# Mutating a nanobody against a Kitasatospora TIR domain protein

The target was a TIR domain-containing protein from Kitasatospora, possibly just one domain of it. The site combined helical surfaces with neighboring loops, and the binder was a 121-residue nanobody.

Target sequence: MPAIFVNYRTGDQEAVAALLDHGLSYRFGSERVFRASKSIAPGSRYPQELIAGVRNCAVLLAVVGPRWFDVQGRDGRPAVEDPEDWPRREIAEAFAVGALVIPVLVGDTPRLRPERLPEPLAALADCQHRRLDLRTSHTDLTRIADELAALIPELAAHDTAVR

Starting nanobody: DVQLQESGGGSVQAGGSLTLSCTASGLTDDILLAGWYRQAPGKERELIATIWIDGNIHYKDSVQGRFIITRDNTGDNTKSTVTLQMNRLKPEDTAVYYCNTINLSGLKETWGQGTRVTVSS

Folding the sequences together gives this model.
């Protein structure tokens, strides 16, 4: 199962999720990075694959861009406020299984504050975040990858940067 | 809307060279990442080369030293061309090649329609 789960919100910054996938897959191999548009097999039940991916990951990277709080779900309310919202459920599940959760703040996205998060996600505000600036994205991604290799033995063992 | 047009595919004998071009049009900002993928019959699509906004380049091991990715940075913000020079081609390089870009403001990946490369022994 993949060691890294890339969590993102469609309509926010899904291209950054693809960027992380490209860079981390180069470093650690595509099979160790889960991103839904890449990792879910044809004919598989989508919710089951998402849950399995989160429960078996060592780290979840939560991509938080400038529209993360503004994307609307059903009923026109912010998607993050919906208990059935999949990006929200993935983060909550990562906390529940004790996976490492790292918010990746895109560009000038403000720091997460607990009073702006629904209760199951309040712990995101306490996570040590990393910032990815689009214009320096290779450098910022490399720093994230270096830290993941330092924290997660499976990733270090397959890291192309030590070859 | 960003649109990608690939060209330069075709047939060549082993040991030969081909140059693929991917022209991105409709750009309103810089390309954050551009890459080339390929898909051989019956195989999964694989990433073979990327070039990043700051000029960093990554290659898959199987093409390292034989393929060269470049990007035209002439300052025209509405078009950009990403080129893959493929040297010392082998029959296992036979595949459909796809250009892929992530632009700064697009929020989405953009894919070309693919160009076929056939390398005969």
């Amino acid at each position: 199962m993949p060691a890294i789960f890339v969590n993102y919100r469609t309509g926010d910054q899904e291209a950054v999720a693809a960027l992380l996938d490209h860079g981390l897959s180069y470093r650690f191999g595509s099979e160790r990075v889960f991103r839904a548009s890449k990792s879910i097999a044809p004919g598989s039940r989508y919710p089951q694959e998402l849950i399995a991916g989160v429960r078996n990951c060592a780290v979840l990277l939560a991509v938080v861009g400038p529209r993360w709080f503004d994307v609307q779900g059903r009923d026109g309310r912010p998607a993050v406020e919906d208990p059935e919202d999949w990006p929200r459920r993935e983060i909550a599940e990562a906390f529940a299984v004790g996976a490492l959760v790292i918010p990746v703040l895109v560009g000038d996205t403000p720091r997460l504050r607990p009073e702006r998060l629904p209760e199951p996600l309040a712990a995101l505000a306490d996570c040590q975040h990393r910032r990815l600036d689009l214009r320096t994205s290779h450098t910022d991604l490399t720093r994230i990858a270096d830290e993941l290799a330092a924290l997660i033995p499976e990733l270090a063992a397959h890291d192309t940067a030590v070859r | 809307d960003v649109q990608l047009q690939e060209s330069g595919g075709g047939s060549v004998q082993a040991g030969g060279s081909l140059t693929l071009s991917c022209t991105a049009s409709g750009l309103t900002d810089d390309i954050l990442l551009a890459g080339w993928y390929r898909q051989a019959p019956g195989k999964e699509r694989e990433l073979i080369a990327t070039i990043w906004i700051d000029g960093n380049i990554h290659y898959k091991d199987s093409v390292q030293g034989r393929f060269i990715i470049t990007r035209d940075n002439t300052g025209d913000n509405t078009k950009s061309t990403v080129t893959l020079q493929m040297n010392r081609l082998k029959p296992e390089d036979t595949a459909v090649y796809y250009c892929n870009t992530i632009n700064l403001s697009g929020l989405k990946e953009t894919w070309g329609q693919g160009t076929r490369v056939t390398v005969s022994s």

All structures and binding effects here were predicted by computation, and none was measured. Numbering runs sequentially along each chain, without an antibody scheme.

At the start, the nanobody's CDR1 and CDR3 lay against the target's Leu19/His22 helix and Leu134/Arg135 loop, while CDR2 reached the target's Tyr26 and His138. Each candidate was built on the best design so far, the incumbent. Mutated residues are always the nanobody's, and the partners they touch are the target's.

## Candidate 1: I53Y/H58L

In CDR2, Ile53 rested against Arg135, while His58 packed on Tyr26 and hydrogen-bonded to His138. Following I53Y/H58L, predicted binding was reduced.

Tyr53 added a hydrogen bond to Arg135. Leu58 touched both Tyr26 and His138 but could not hydrogen-bond, which may have been the cost, although the nanobody's Asn56 picked up a bond to His138.

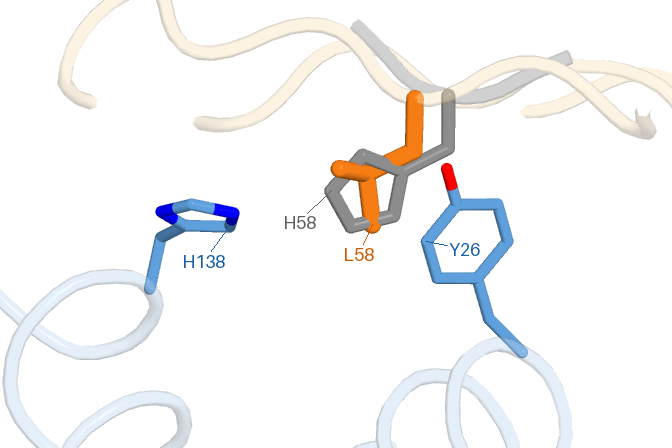
H58L beside the target's Tyr26 and His138, with the old side chain gray, the new one orange and target residues blue. Throughout, dashed lines are the polar contacts of just the one model drawn; a bond that most other predictions lack is treated as absent in the text.

## Candidate 2: L33F/N56P

Leu33 in CDR1 sat on Leu19 and His22, and Asn56 in CDR2 leaned on His138. Honestly, this mutant looked like an improvement in the predictions, and it became the incumbent.

Both replacements kept the same partners, and the nanobody's Asp54 gained contacts with Thr136 and His138, including a hydrogen bond to the latter's backbone. Phenylalanine may have covered the helix better, and proline may have stiffened CDR2 in a useful shape.

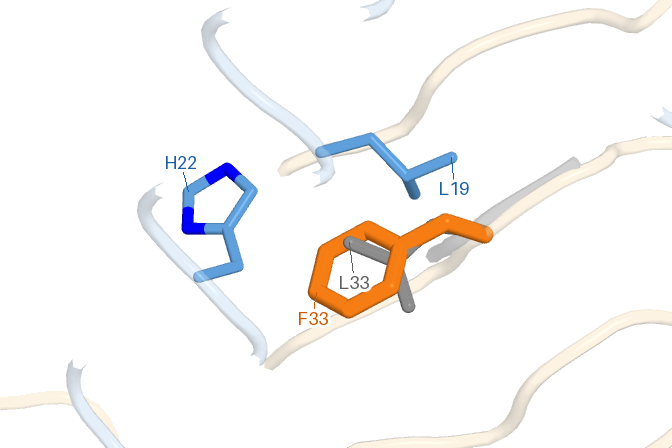
L33F beside the target's Leu19 and His22.

## Candidate 3: F33L/W52Y

Phe33 touched Leu19 and His22, while Trp52 in CDR2 spanned Leu19, Gly23, His138 and Leu141. Against the incumbent, F33L/W52Y sharply lowered predicted affinity.

Leu33 kept both partners, but Tyr52 lost Gly23 and Leu141. Its smaller ring probably could not fill the space between the two target helices, though the return to leucine may have contributed.

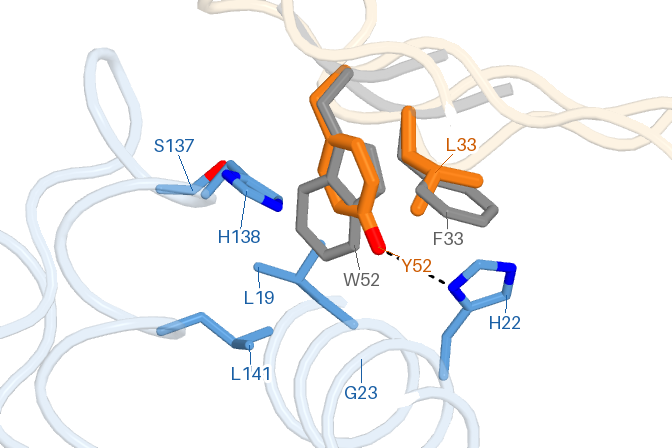
W52Y and F33L with the target's Leu19, His22, Gly23, His138 and Leu141.

## Candidate 4: D30E/Y59R

Asp30 in CDR1 formed a salt bridge with Arg135, and Tyr59 in CDR2 only grazed Tyr26. After D30E/Y59R, modelled binding was essentially unaltered, so the incumbent stayed.

Glu30 preserved the charge and the bridge, and Arg59 remained just as peripheral, which likely explains the tie.

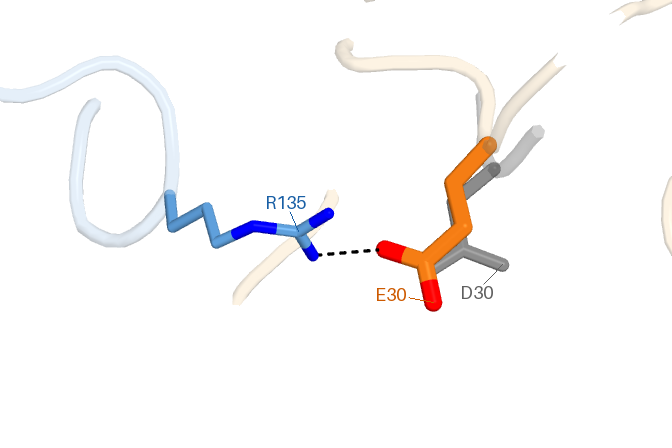
D30E beside the target's Arg135.

## Candidate 5: W52L/D54S

Trp52 bridged the two helices. Nearby, Asp54 lay against Arg135, Thr136 and His138, hydrogen-bonding to the backbone of His138 and Thr139 and to the Thr139 side chain. Computationally, this mutant looked like a big step backward.

No reliable binding pose emerged, so there were no new contacts to interpret. Removing a large ring and a carboxylate together plausibly left CDR2 without an anchor.

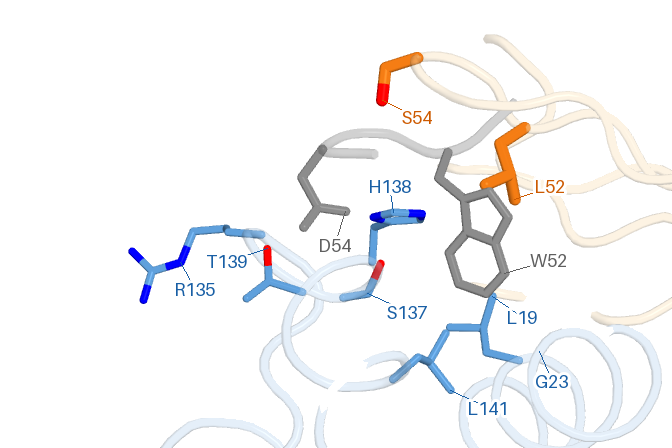
W52L and D54S with target residues including Leu19, Arg135, His138 and Thr139.

## Candidate 6: H58E/N100T

His58 touched Tyr26 and hydrogen-bonded to His138, while Asn100 in CDR3 hydrogen-bonded to His22. With the incumbent as the baseline, H58E/N100T raised predicted affinity, and both mutations were carried forward.

Glu58 kept the histidine's contacts, whereas Thr100 hardly reached His22. The nanobody's framework Leu47 settled onto His22 and Tyr26, and its Glu109 regained a salt bridge to Arg35 that had lapsed in candidate 2. A carboxylate may be a better partner for His138, but the smaller residue at 100 could also have helped the surfaces settle.

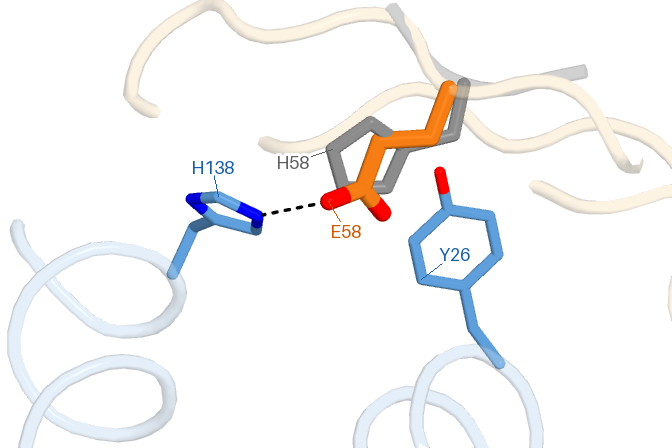
H58E beside the target's Tyr26 and His138.

## Candidate 7: G106L/L107Q

In CDR3, Gly106 had no lasting target contact, and Leu107 touched Leu134. Following G106L/L107Q, computed binding was enhanced, making this the new incumbent.

Gln107 stayed against Leu134 and added a hydrogen bond to Gln13, so its carbon stem and amide tip both found partners. Leu106 made no consistent contact either, so any contribution was presumably indirect, perhaps through restricting the loop.

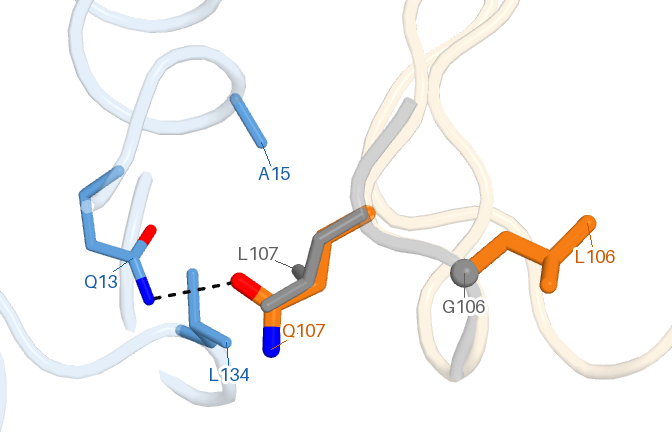
L107Q and G106L near the target's Gln13, Ala15 and Leu134.

## Candidate 8: F33Y/P56D

Phe33 covered Leu19 and His22, and Pro56 rested on His138. Honestly, the F33Y/P56D model looked like a step backward.

Tyr33 kept the same partners and Asp56 added a hydrogen bond to His138, but the nanobody's Asp54 lost its Arg135 contact and a bond to Thr139. Giving up proline may have loosened CDR2, or the added hydroxyl may have suited the greasy Leu19 patch poorly.

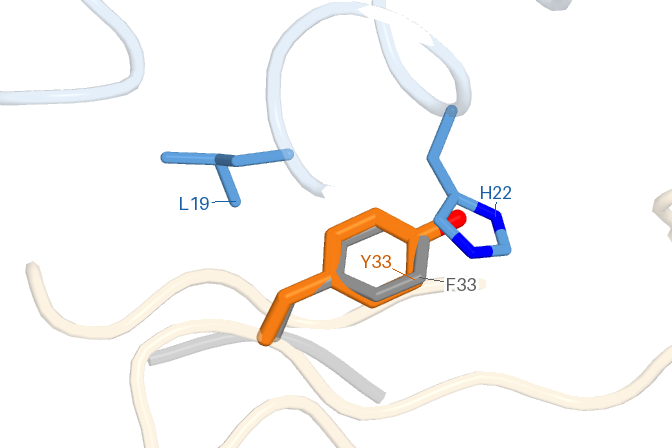
F33Y beside the target's Leu19 and His22.

## Candidate 9: W52S/E58Y

Trp52 by now touched Ser137 as well as its earlier partners, and Glu58 lay on Tyr26 while hydrogen-bonding to His138. Relative to the incumbent, W52S/E58Y lowered predicted affinity drastically.

Ser52 held no stable contact, Tyr58 left His138 for Ser25 and Tyr26, and the nanobody shifted position. Losing both of these holds on His138 probably let it slide.

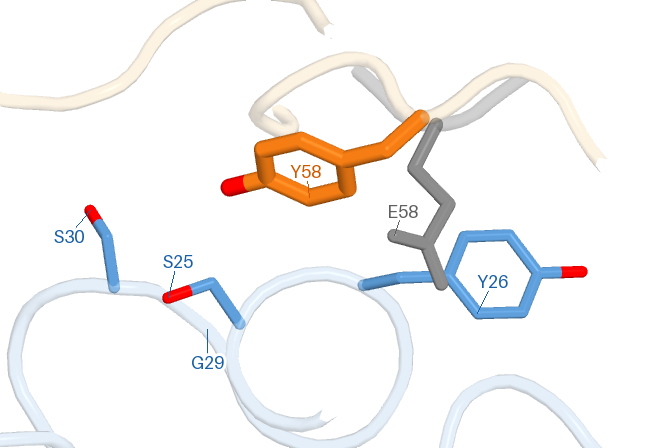
E58Y near the target's Ser25 and Tyr26, with the old binder overlaid on the new pose.

## Candidate 10: L32A/E109Y

Leu32 in CDR1 touched Leu19 and Leu134. Glu109 in CDR3 sat on Ala18, hydrogen-bonded to His22 and paired with Arg35. With L32A/E109Y in place, predicted binding was reduced.

Ala32 reached only Leu134. Tyr109 lay on Ala15 and Ala18 but lost both polar interactions, and that extra packing apparently could not replace a well-placed acid. The shorter residue at 32 may have shared the blame.

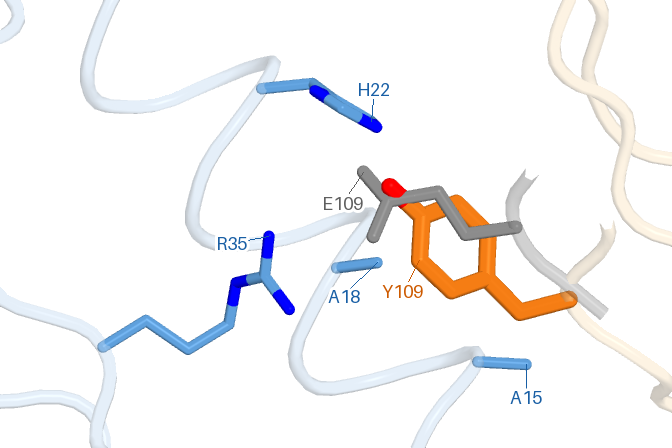
E109Y with the target's Ala15, Ala18, His22 and Arg35.

## Candidate 11: F33L/P56I

Phe33 lay over Leu19 and His22, with Pro56 against His138. In the modelling, this mutant came out a step behind the incumbent.

Both replacements kept their partners, but the nanobody's Ile53 and Asp54 lost touch with Arg135, and its Leu47 left His22. This suggested that shape mattered at 33, 56 or both, beyond simply being hydrophobic.

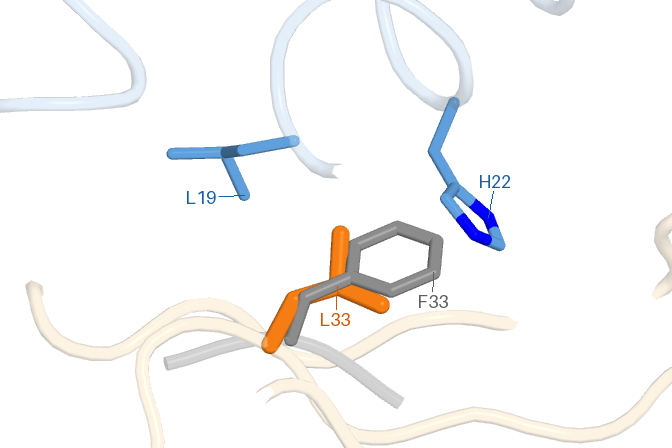
F33L beside the target's Leu19 and His22.

## Candidate 12: D54E/E58A

Asp54 hydrogen-bonded along the backbone of Ser137, His138 and Thr139 and to the Thr139 side chain, while Glu58 engaged Tyr26 and His138. Compared with the incumbent, D54E/E58A lowered computed affinity.

Glu54 preserved the backbone bonds but lost the Thr139 side-chain bond and its contact with Arg135. Ala58 touched only Tyr26. Losing the hold on His138 from position 58 was a plausible cause, though the longer acid might also have fitted less well.

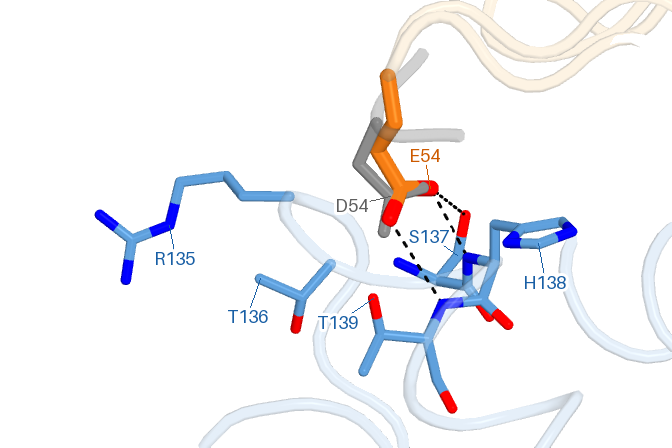
D54E beside the target's Arg135 to Thr139.

## Candidate 13: F33L/E58H

Phe33 contacted Leu19 and His22, and Glu58 contacted Tyr26 and His138. Following the return of both to their starting residues, predicted binding was reduced.

Leu33 and His58 kept the same partners, including the hydrogen bond to His138, so their contacts did not explain the drop. It did support at least one of Phe33 and Glu58 as a contributor to the earlier gains.

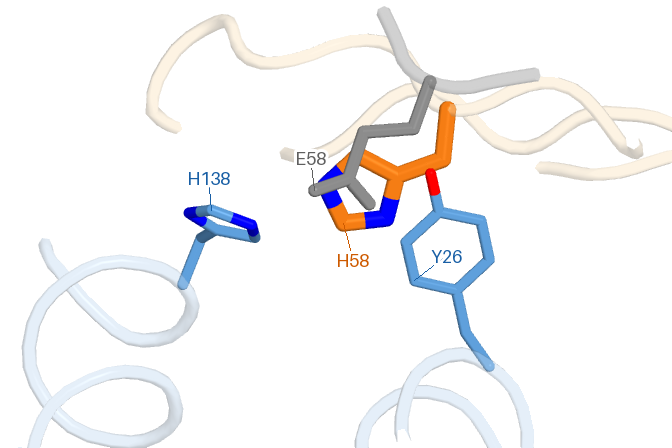
E58H beside the target's Tyr26 and His138.

## Candidate 14: W52V/D54Q

Trp52 filled the space between Leu19 and His138, and Asp54 gripped the backbone from Ser137 to Thr139. Honestly, the prediction for this mutant looked like a major step backward.

Val52 merely brushed Ser137, and Gln54 scarcely reached Arg135. Valine was likely far too small, and a neutral amide may be a poor substitute for an acid facing backbone NH groups at the start of a helix.

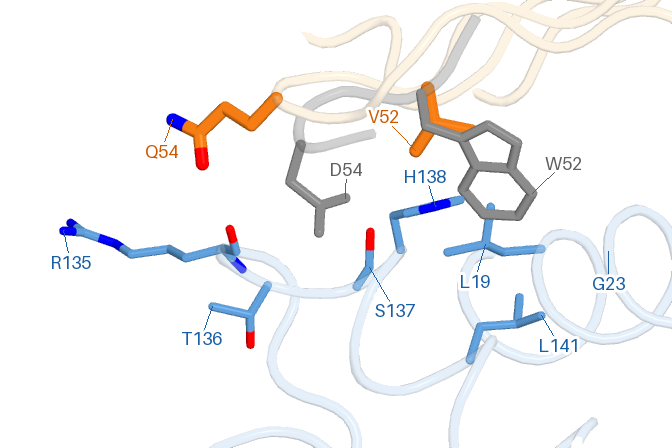
D54Q and W52V with target residues including Leu19, Arg135, Ser137 and His138.

## Candidate 15: L32K/D54E

Leu32 packed between Leu19 and Leu134, while Asp54 held the Ser137 to Thr139 backbone. With the incumbent as the baseline, L32K/D54E left predicted affinity about level, and it was not adopted.

Lys32 traded its packing for a hydrogen bond to the Leu134 backbone. Glu54 bonded to Ser137 and the His138 backbone. Glutamate therefore seemed tolerable here, pointing toward E58A as the larger problem in candidate 12, unless Lys32 masked a loss.

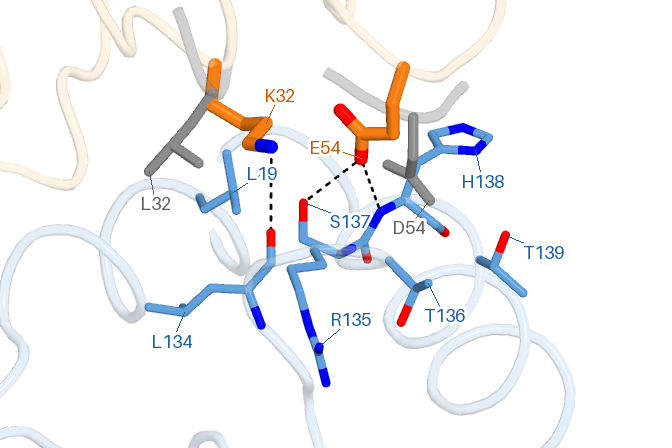
D54E and L32K with the target's Leu19 and Leu134 to Thr139.

## The final design and what the target wants

The best design was candidate 7, carrying L33F/N56P/H58E/N100T/G106L/L107Q. Its predicted binding was far better than the start's, with a confidently modelled interface.

Final nanobody: DVQLQESGGGSVQAGGSLTLSCTASGLTDDILFAGWYRQAPGKERELIATIWIDGPIEYKDSVQGRFIITRDNTGDNTKSTVTLQMNRLKPEDTAVYYCTTINLSLQKETWGQGTRVTVSS

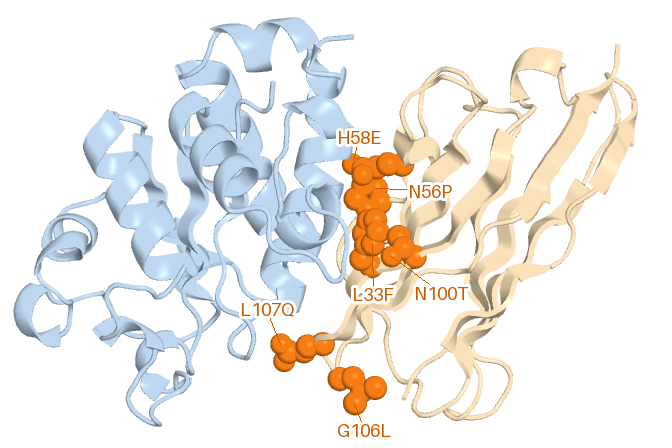
The final complex, with the target pale blue, the nanobody pale orange and side chains that differ from the start as orange spheres.

Because mutations came in pairs, individual roles remain inferences. Above all, the predictions favored tryptophan at nanobody position 52, spanning the target's Leu19, Gly23, His138 and Leu141. Every candidate with a smaller residue there fared far worse.

They also favored acids at three nanobody positions: 54 against the target's Ser137 to Thr139 backbone, 58 beside His138, and 109 between His22 and Arg35. Around these, the preferred design placed Phe33 over the target's Leu19 and His22, a rigid Pro56 against His138, and a polar Gln107 reaching Gln13. Positions 30 and 59, and perhaps 32, appeared more forgiving.

The predictions argued against shrinking Trp52, removing those acids, or replacing Phe33 and Pro56 just because another residue could touch the same partners.